The target is a LuxR-family regulatory protein from Paludibacter, or possibly one domain of it. Its binding site is a largely hydrophobic surface built from helices, strands and loops, with charged and polar groups among them.

Target sequence: MLKDRKIAVITSHFLEGRGLCSLLTENFSGIGIRLLTSPVELSDSECNSCDLFLVSADLFVLHFEYLLPRKNKVVVFGNTFSAELQHSSLPFLNVNTSESDFVKQIDNLLNKSISQDNNDGLTVRETEVLTLVAKGLLNKEIADQLGISLHTVISHRKNIASKLGIKTVSGFTMYAAMNGLISLS

The starting design, a 70-residue helical minibinder: DDIREELDRLLEELDRAIDRFEAKHGHEGADDFELIYDVLAELAKKEDDPEVIINAAREVLRMLEAALRQ

In silico complex, binder last:
Amino acid sequence: MLKDRKIAVITSHFLEGRGLCSLLTENFSGIGIRLLTSPVELSDSECNSCDLFLVSADLFVLHFEYLLPRKNKVVVFGNTFSAELQHSSLPFLNVNTSESDFVKQIDNLLNKSISQDNNDGLTVRETEVLTLVAKGLLNKEIADQLGISLHTVISHRKNIASKLGIKTVSGFTMYAAMNGLISLS
Amino acid sequence: DDIREELDRLLEELDRAIDRFEAKHGHEGADDFELIYDVLAELAKKEDDPEVIINAAREVLRMLEAALRQ
Repeated sequence: MLKDRKIAVITSHFLEGRGLCSLLTENFSGIGIRLLTSPVELSDSECNSCDLFLVSADLFVLHFEYLLPRKNKVVVFGNTFSAELQHSSLPFLNVNTSESDFVKQIDNLLNKSISQDNNDGLTVRETEVLTLVAKGLLNKEIADQLGISLHTVISHRKNIASKLGIKTVSGFTMYAAMNGLISLS
Repeated sequence: DDIREELDRLLEELDRAIDRFEAKHGHEGADDFELIYDVLAELAKKEDDPEVIINAAREVLRMLEAALRQ
């Protein structure tokens, strides 16, 4: 059962902000979005209820005193980031990627609270998708259950297939059973 | 060019101030300032308007210098 998720999108660039809001609404059912130019526009209650602060790099720096105490919820987006930043305590998202890859990264971040204890480098969300495929759910059913778009499910499955070298549903089912994600009766 | 040189100088000064902060106050707060430094340095490589980055760097430096006087 998915809860309604809330994202604060913080950017000074109008088109970027509108584009992000549209993309998120199209790909995450029931998502609440606040589009802001400054994080201080949020009340304390709104701030506490947010699952993610999606912040442009320039505004992250400008509002660092507000954002640093809340850094466990902060994701910084922008152009290509150096490898040093990619190893930092904060996630950095590159906007120069495909729409589906960007949405997949957001989905992974919204669900990262569970330990990434997978056998082959699958994210928490990828493991959930694999498990539902192995249980026989159709892509549309998976999308409905996880509150994501059909395209996002397909993107996760392509990434799972690439990571595991498996191309078939029966292969996914066997993998899931061997790794204890499902039970074969 | 002169603006780029000022930005580079501010970033070097900021890096030194972070080292002094760490020596005096320990790692916890210094890690946060190091993160800010890394983002500033990345923006400095690609930002068309470095004045915003310079202003942010000066503000961070003022805060570090105030903390060092404590």

On binder helix 2, L35, I36, V39, L40 and L43 cover a target patch that includes A57, F60, V61 and F64. Helix 3 adds A56, V60 and M63. Every gain, loss and unchanged result below is a computational estimate, and the structures too are computed rather than measured.

## Candidate 1: D38S and E42K

Together, D38S and E42K are predicted to be severely damaging. In the starting design, both helix 2 residues touch target L85. Binder D38 lies near the like charge of target E84, while E42 hydrogen-bonds to the backbone of target S82. The variant has no reliable pose, but reversing the charge at 42 may cost more than relieving the repulsion gains.

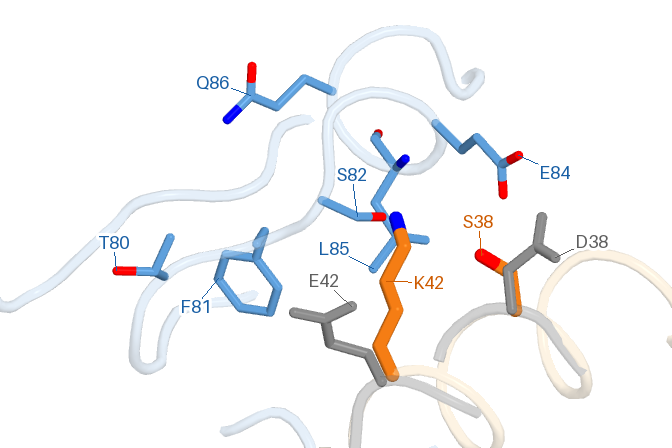
E42K and D38S on the earlier pose near target S82, E84 and L85, with old side chains gray, new ones orange and target residues blue. Here and below, any dashes link polar atoms that lie close in one sampled model; the description keeps to bonds found in a majority of the models.

## Candidate 2: D32E and E42Q

Predicted affinity falls with D32E and E42Q. Binder E32 preserves the contact with target L68 and the salt bridge to K71. Binder Q42 keeps target F81 but loses L85 and the S82 hydrogen bond, and binder K46 releases the backbone of target T80. These losses point toward position 42 as the likelier cause.

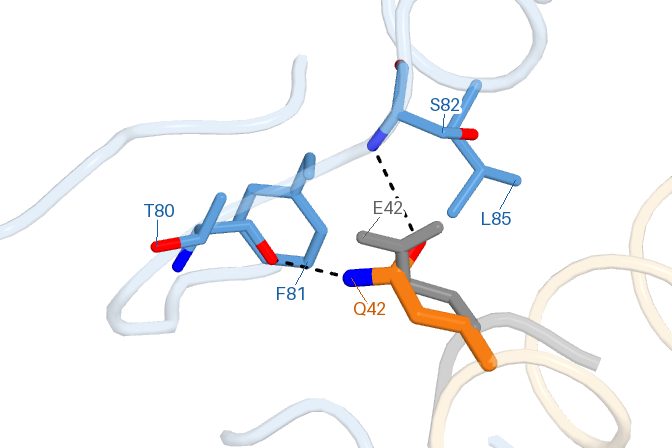
E42Q beside target T80, F81, S82 and L85.

## Candidate 3: D38E and L43P

The D38E and L43P variant underperforms badly in silico. Binder L43 had rested against target A57 and D58, and no trustworthy pose emerges after the change. Proline lacks the backbone NH that helices use for hydrogen bonding, so it probably distorts helix 2, while glutamate leaves the negative charge at 38 in place.

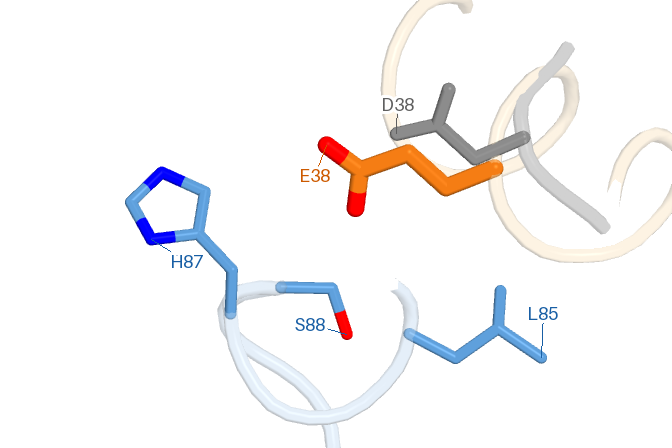
D38E near target L85, H87 and S88.

## Candidate 4: L43K and V60W

Combining L43K with V60W is predicted to be very harmful. The binder can no longer be placed with confidence. Lysine puts a charge where leucine met target A57, and tryptophan adds bulk where V60, on helix 3, met target F64. Either could upset the hydrophobic packing.

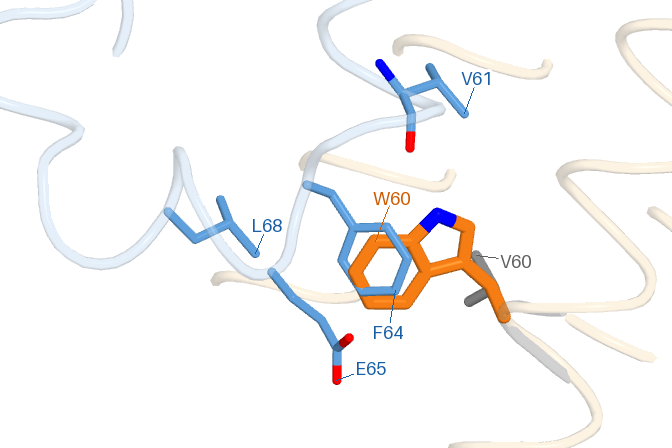
V60W on the earlier pose, with target V61, F64, E65 and L68.

## Candidate 5: E42N and L43F

With E42N and L43F, predicted affinity drops. Asparagine shortens and neutralizes the side chain that reached target F81, S82 and L85, and phenylalanine enlarges its neighbour. The new pose is too uncertain to explain the decline. The starting design remains the running best.

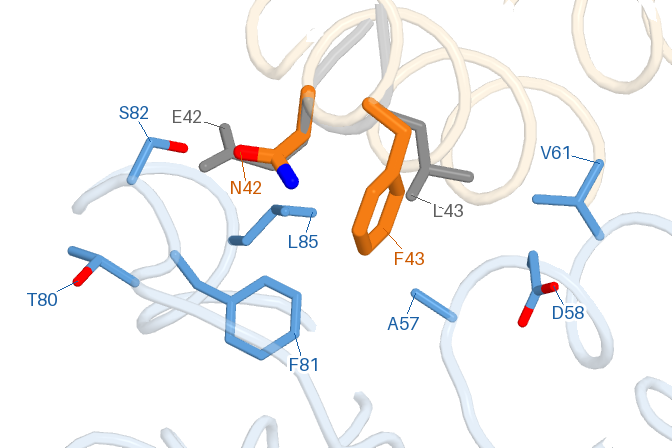
E42N and L43F on the earlier pose, near target A57, D58, F81 and L85.

## Candidate 6: L35F and M63Y

L35F with M63Y is predicted to be advantageous, and both enter the running best. On helix 2, F35 retains target F60 and L90 and trades F92 for V76 and S88. On helix 3, Y63 touches target F64 and E65, as methionine did.

The pose shifts, adding a hydrogen bond from the binder D31 backbone to target S89 and losing those to the target S82 and T80 backbones. A flat ring plausibly fills the hydrophobic pocket around position 35 better, although Y63 may share the credit.

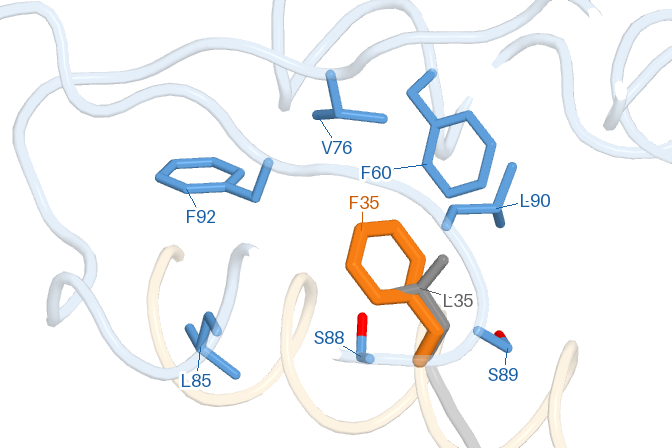
L35F among target F60, V76, S88 and L90, with the old binder laid onto the new pose.

## Candidate 7: V39A and K46F

V39A and K46F together underperform the running best in silico. Binder V39 sat against target A57 and V61, whereas alanine only grazes V61 and L85. Binder K46, which in the shifted pose hydrogen-bonded to target N79 and touched T80, becomes a ring with no lasting partner. Lost packing and lost hydrogen bonding may both contribute.

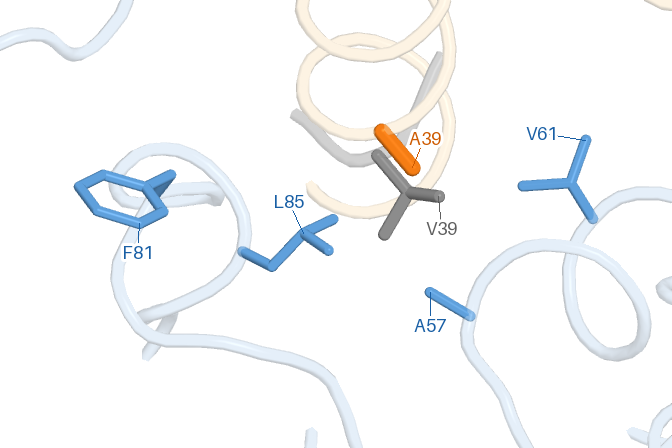
V39A with target A57, V61, F81 and L85.

## Candidate 8: E42D and A67L

Predicted affinity rises with E42D and A67L, so both are carried forward. The shorter acid at 42 keeps its charge and moves from target F81 to T80 and L85. Position 67, on helix 3, has no persistent target contact before or after, and binder E34 loses target H151. The contacts do not clearly explain the gain.

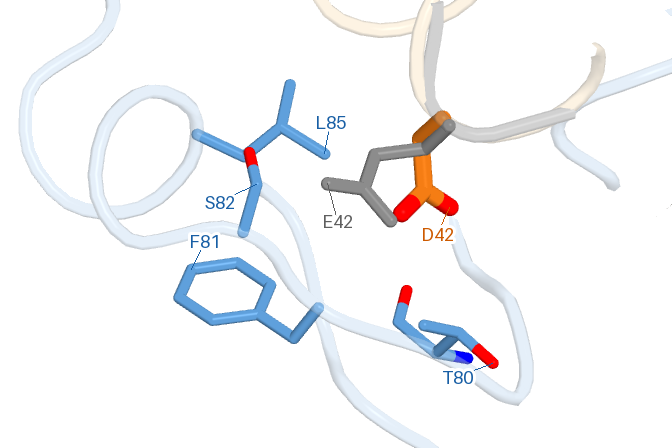
E42D near target T80, F81 and L85, with the old binder overlaid on the new pose.

## Candidate 9: F35M and L43F

The pair F35M and L43F is predicted to be strongly damaging. In the running best, binder F35 nestles among target F60, V76, L85, S88, L90 and F92. Methionine reaches only F60, H87 and L90. Binder F43 keeps target A57 and adds D58, so the emptier pocket at 35 seems the larger problem.

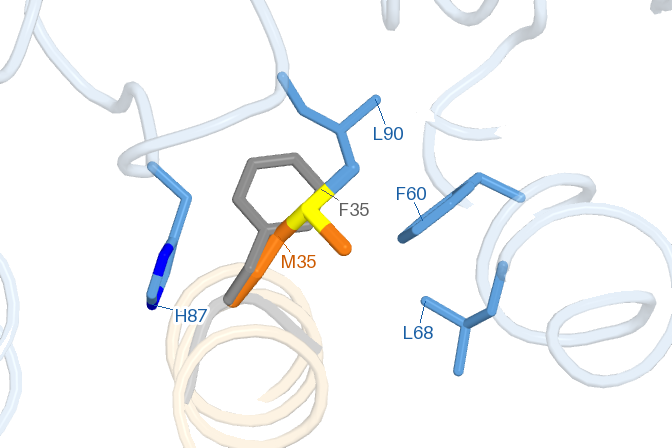
F35M beside target F60, H87 and L90, shown in the new pose.

## Candidate 10: V39F and Y63V

V39F and Y63V send predicted affinity down sharply. No dependable pose results. Phenylalanine may be too large for the space valine occupies by target A57 and V61, while valine at 63 may be too short to replace tyrosine against target F64 and E65.

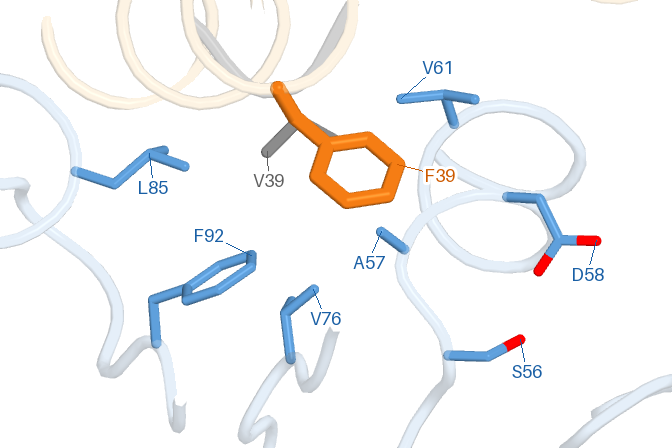
V39F on the earlier pose, among target A57, V61, V76 and F92.

## Candidate 11: F35I and L43W

A variant carrying F35I and L43W underperforms by a wide margin in silico. Binder I35 holds only target F60 and L90, and W43 leaves target A57 for D58 and V61. The binder shifts, and its I36 loses target F60. New hydrogen bonds from binder D42 to target S82 apparently cannot make up for the lost packing.

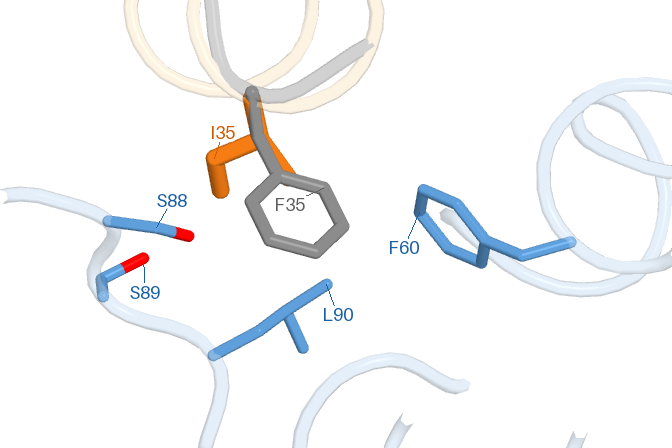
F35I with target F60, S88, S89 and L90, shown in the new pose.

## Candidate 12: F35W and L43I

F35W plus L43I is predicted to be highly harmful. Tryptophan keeps target F60 and L90 but meets K71, V74 and P91 in place of V76, L85, S88 and F92. Binder D38 also loses target E84 and L85. Since I43 still touches target A57, the likelier explanation is that the larger ring does not fit where phenylalanine does.

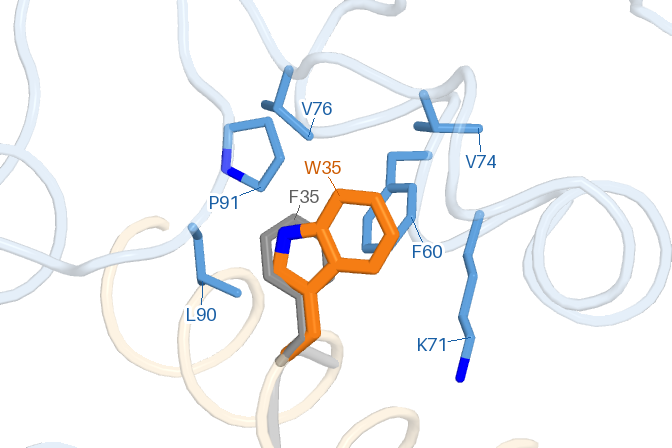
F35W among target F60, K71, V74, L90 and P91, shown in the new pose.

## Candidate 13: D32N and R62E

D32N and R62E are predicted to be tolerated, with no clear gain, and neither is kept. In a shifted pose, binder N32 replaces the salt bridge to target K71 with a hydrogen bond and also bonds to the target M178 backbone. Position 62, on helix 3, has no stable partner in either form. The salt bridge therefore looks replaceable.

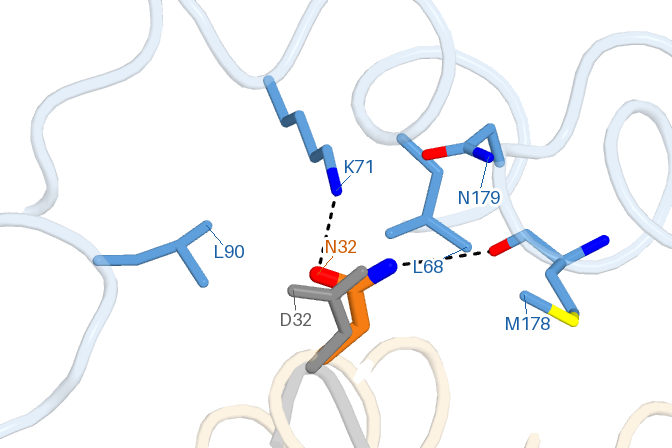
D32N near target L68, K71 and M178, shown in the new pose.

## Candidate 14: K46R and Q70L

With K46R and Q70L, the design outperforms in silico and becomes the running best. Binder K46 had by now only brushed target N79 and T80, whereas arginine hydrogen-bonds to the N79 backbone. At the binder's C-terminus, the unengaged glutamine becomes a leucine lying against target S170, T173 and M174, with its backbone hydrogen-bonded to S170.

Binder F21 and H25 also reach target M174, and binder Y63 bonds to the target A177 backbone. This wider interface plausibly drives the gain, though neither substitution is tested alone.

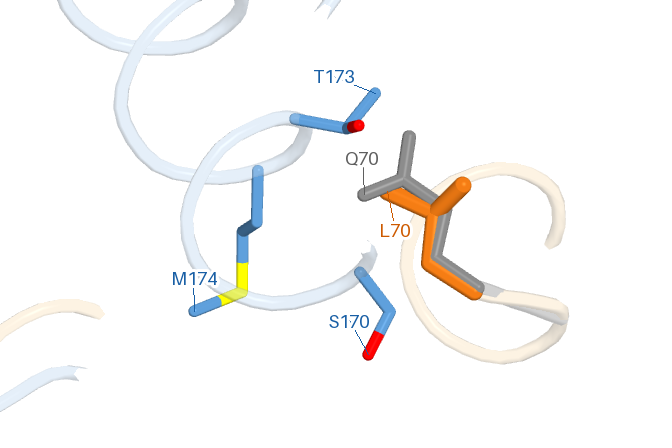
Q70L with target S170, T173 and M174, shown in the new pose.

## Candidate 15: V39L and A56G

Predicted affinity declines with V39L and A56G. Leucine gives up target A57, keeps V61 and adds F60, V76, L85 and F92, while binder F35 loses F92, suggesting competition for the pocket. On helix 3, glycine scarcely reaches target V61, which alanine contacted. Either substitution could be responsible, and a side chain touching more residues does not ensure a better design.

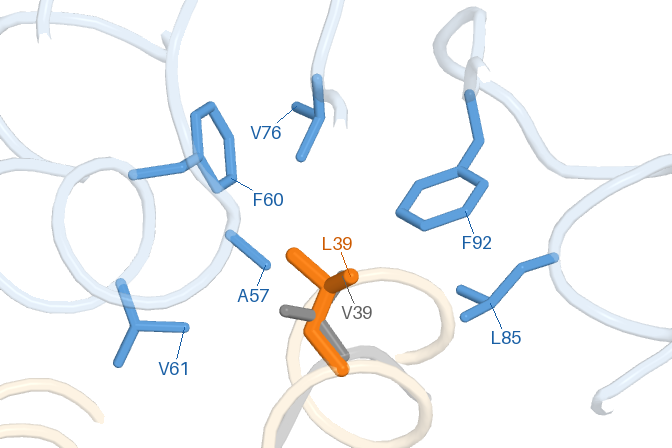
V39L among target A57, F60, V61, V76, L85 and F92.

## Candidate 16: A56G and E59A

A56G paired with E59A is predicted to be harmful. Binder position 59 only skims target F64 in either form, while G56 again loses most of the contact with target V61. Both candidates with this glycine decline, which suggests that alanine matters, through packing, helix stability or both.

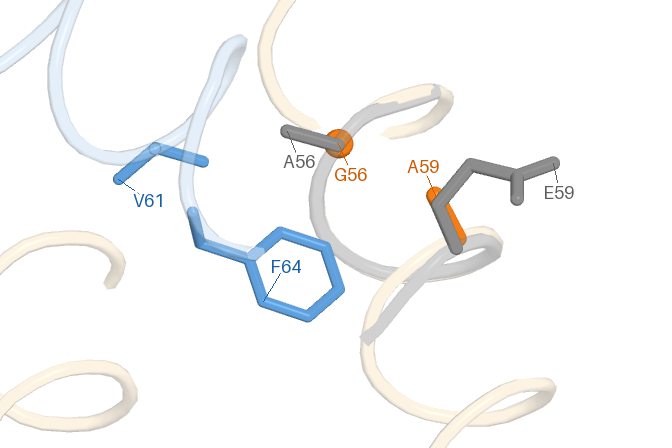
A56G and E59A beside target V61 and F64.

## Candidate 17: R46Q and R62S

R46Q and R62S are predicted to be harmless but bring no advantage, so the running best stands. Glutamine preserves the hydrogen bond to the target N79 backbone, which needs a donor but no charge. Serine loses the salt bridge that binder R62 now makes with target E65, apparently at little cost.

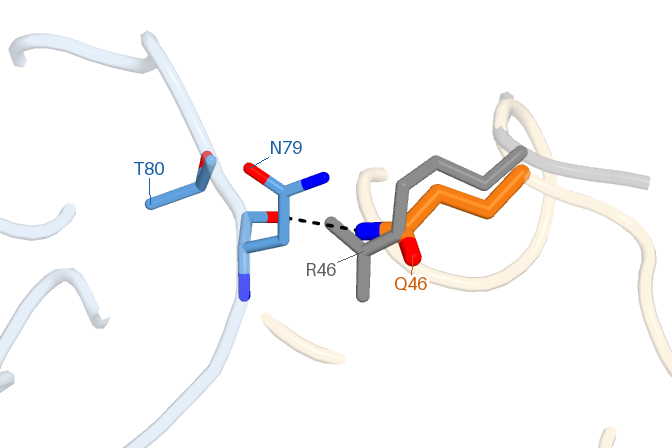
R46Q beside target N79 and T80.

## What the predictions favor

The overall best is candidate 14, which carries L35F, E42D, K46R, M63Y, A67L and Q70L. It far outperforms the starting design in silico, and its interface is modelled with confidence.

Its sequence: DDIREELDRLLEELDRAIDRFEAKHGHEGADDFEFIYDVLADLAKREDDPEVIINAAREVLRYLEALLRL

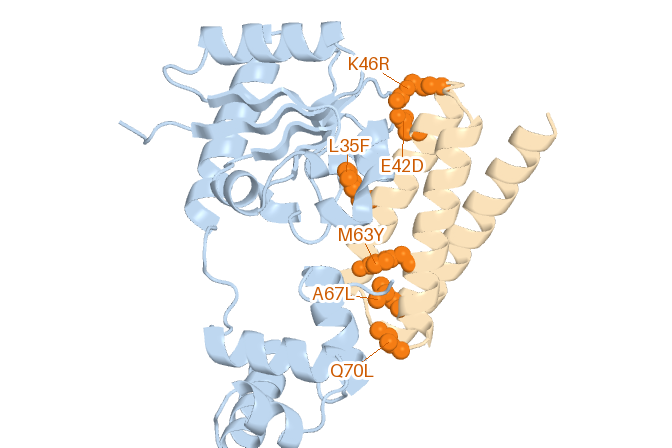
The final complex, with the target pale blue, the binder pale orange and side chains that differ from the start as orange spheres.

Because substitutions come in pairs, preferences at single positions are inferences. The predictions favor a closely fitted hydrophobic centre: binder F35 in the pocket lined by target F60, V76, L90 and F92, with binder V39, L43 and A56 over target A57 and V61. Binder I36, V60 and Y63 cover target F64. Leucines at binder positions 67 and 70 extend this surface toward target M174.

Among the binder's polar positions, the predictions favor an acid at 42, with aspartate in the best design, and a long hydrogen-bond donor at 46 for target N79. The salt bridges from positions 32 and 62 appear dispensable.

The predictions argue against aliphatic or oversized residues at binder position 35, resizing V39, removing or reversing the charge at 42, replacing L43 and placing glycine at 56. At the centre of this site, they favor a matching shape over added bulk.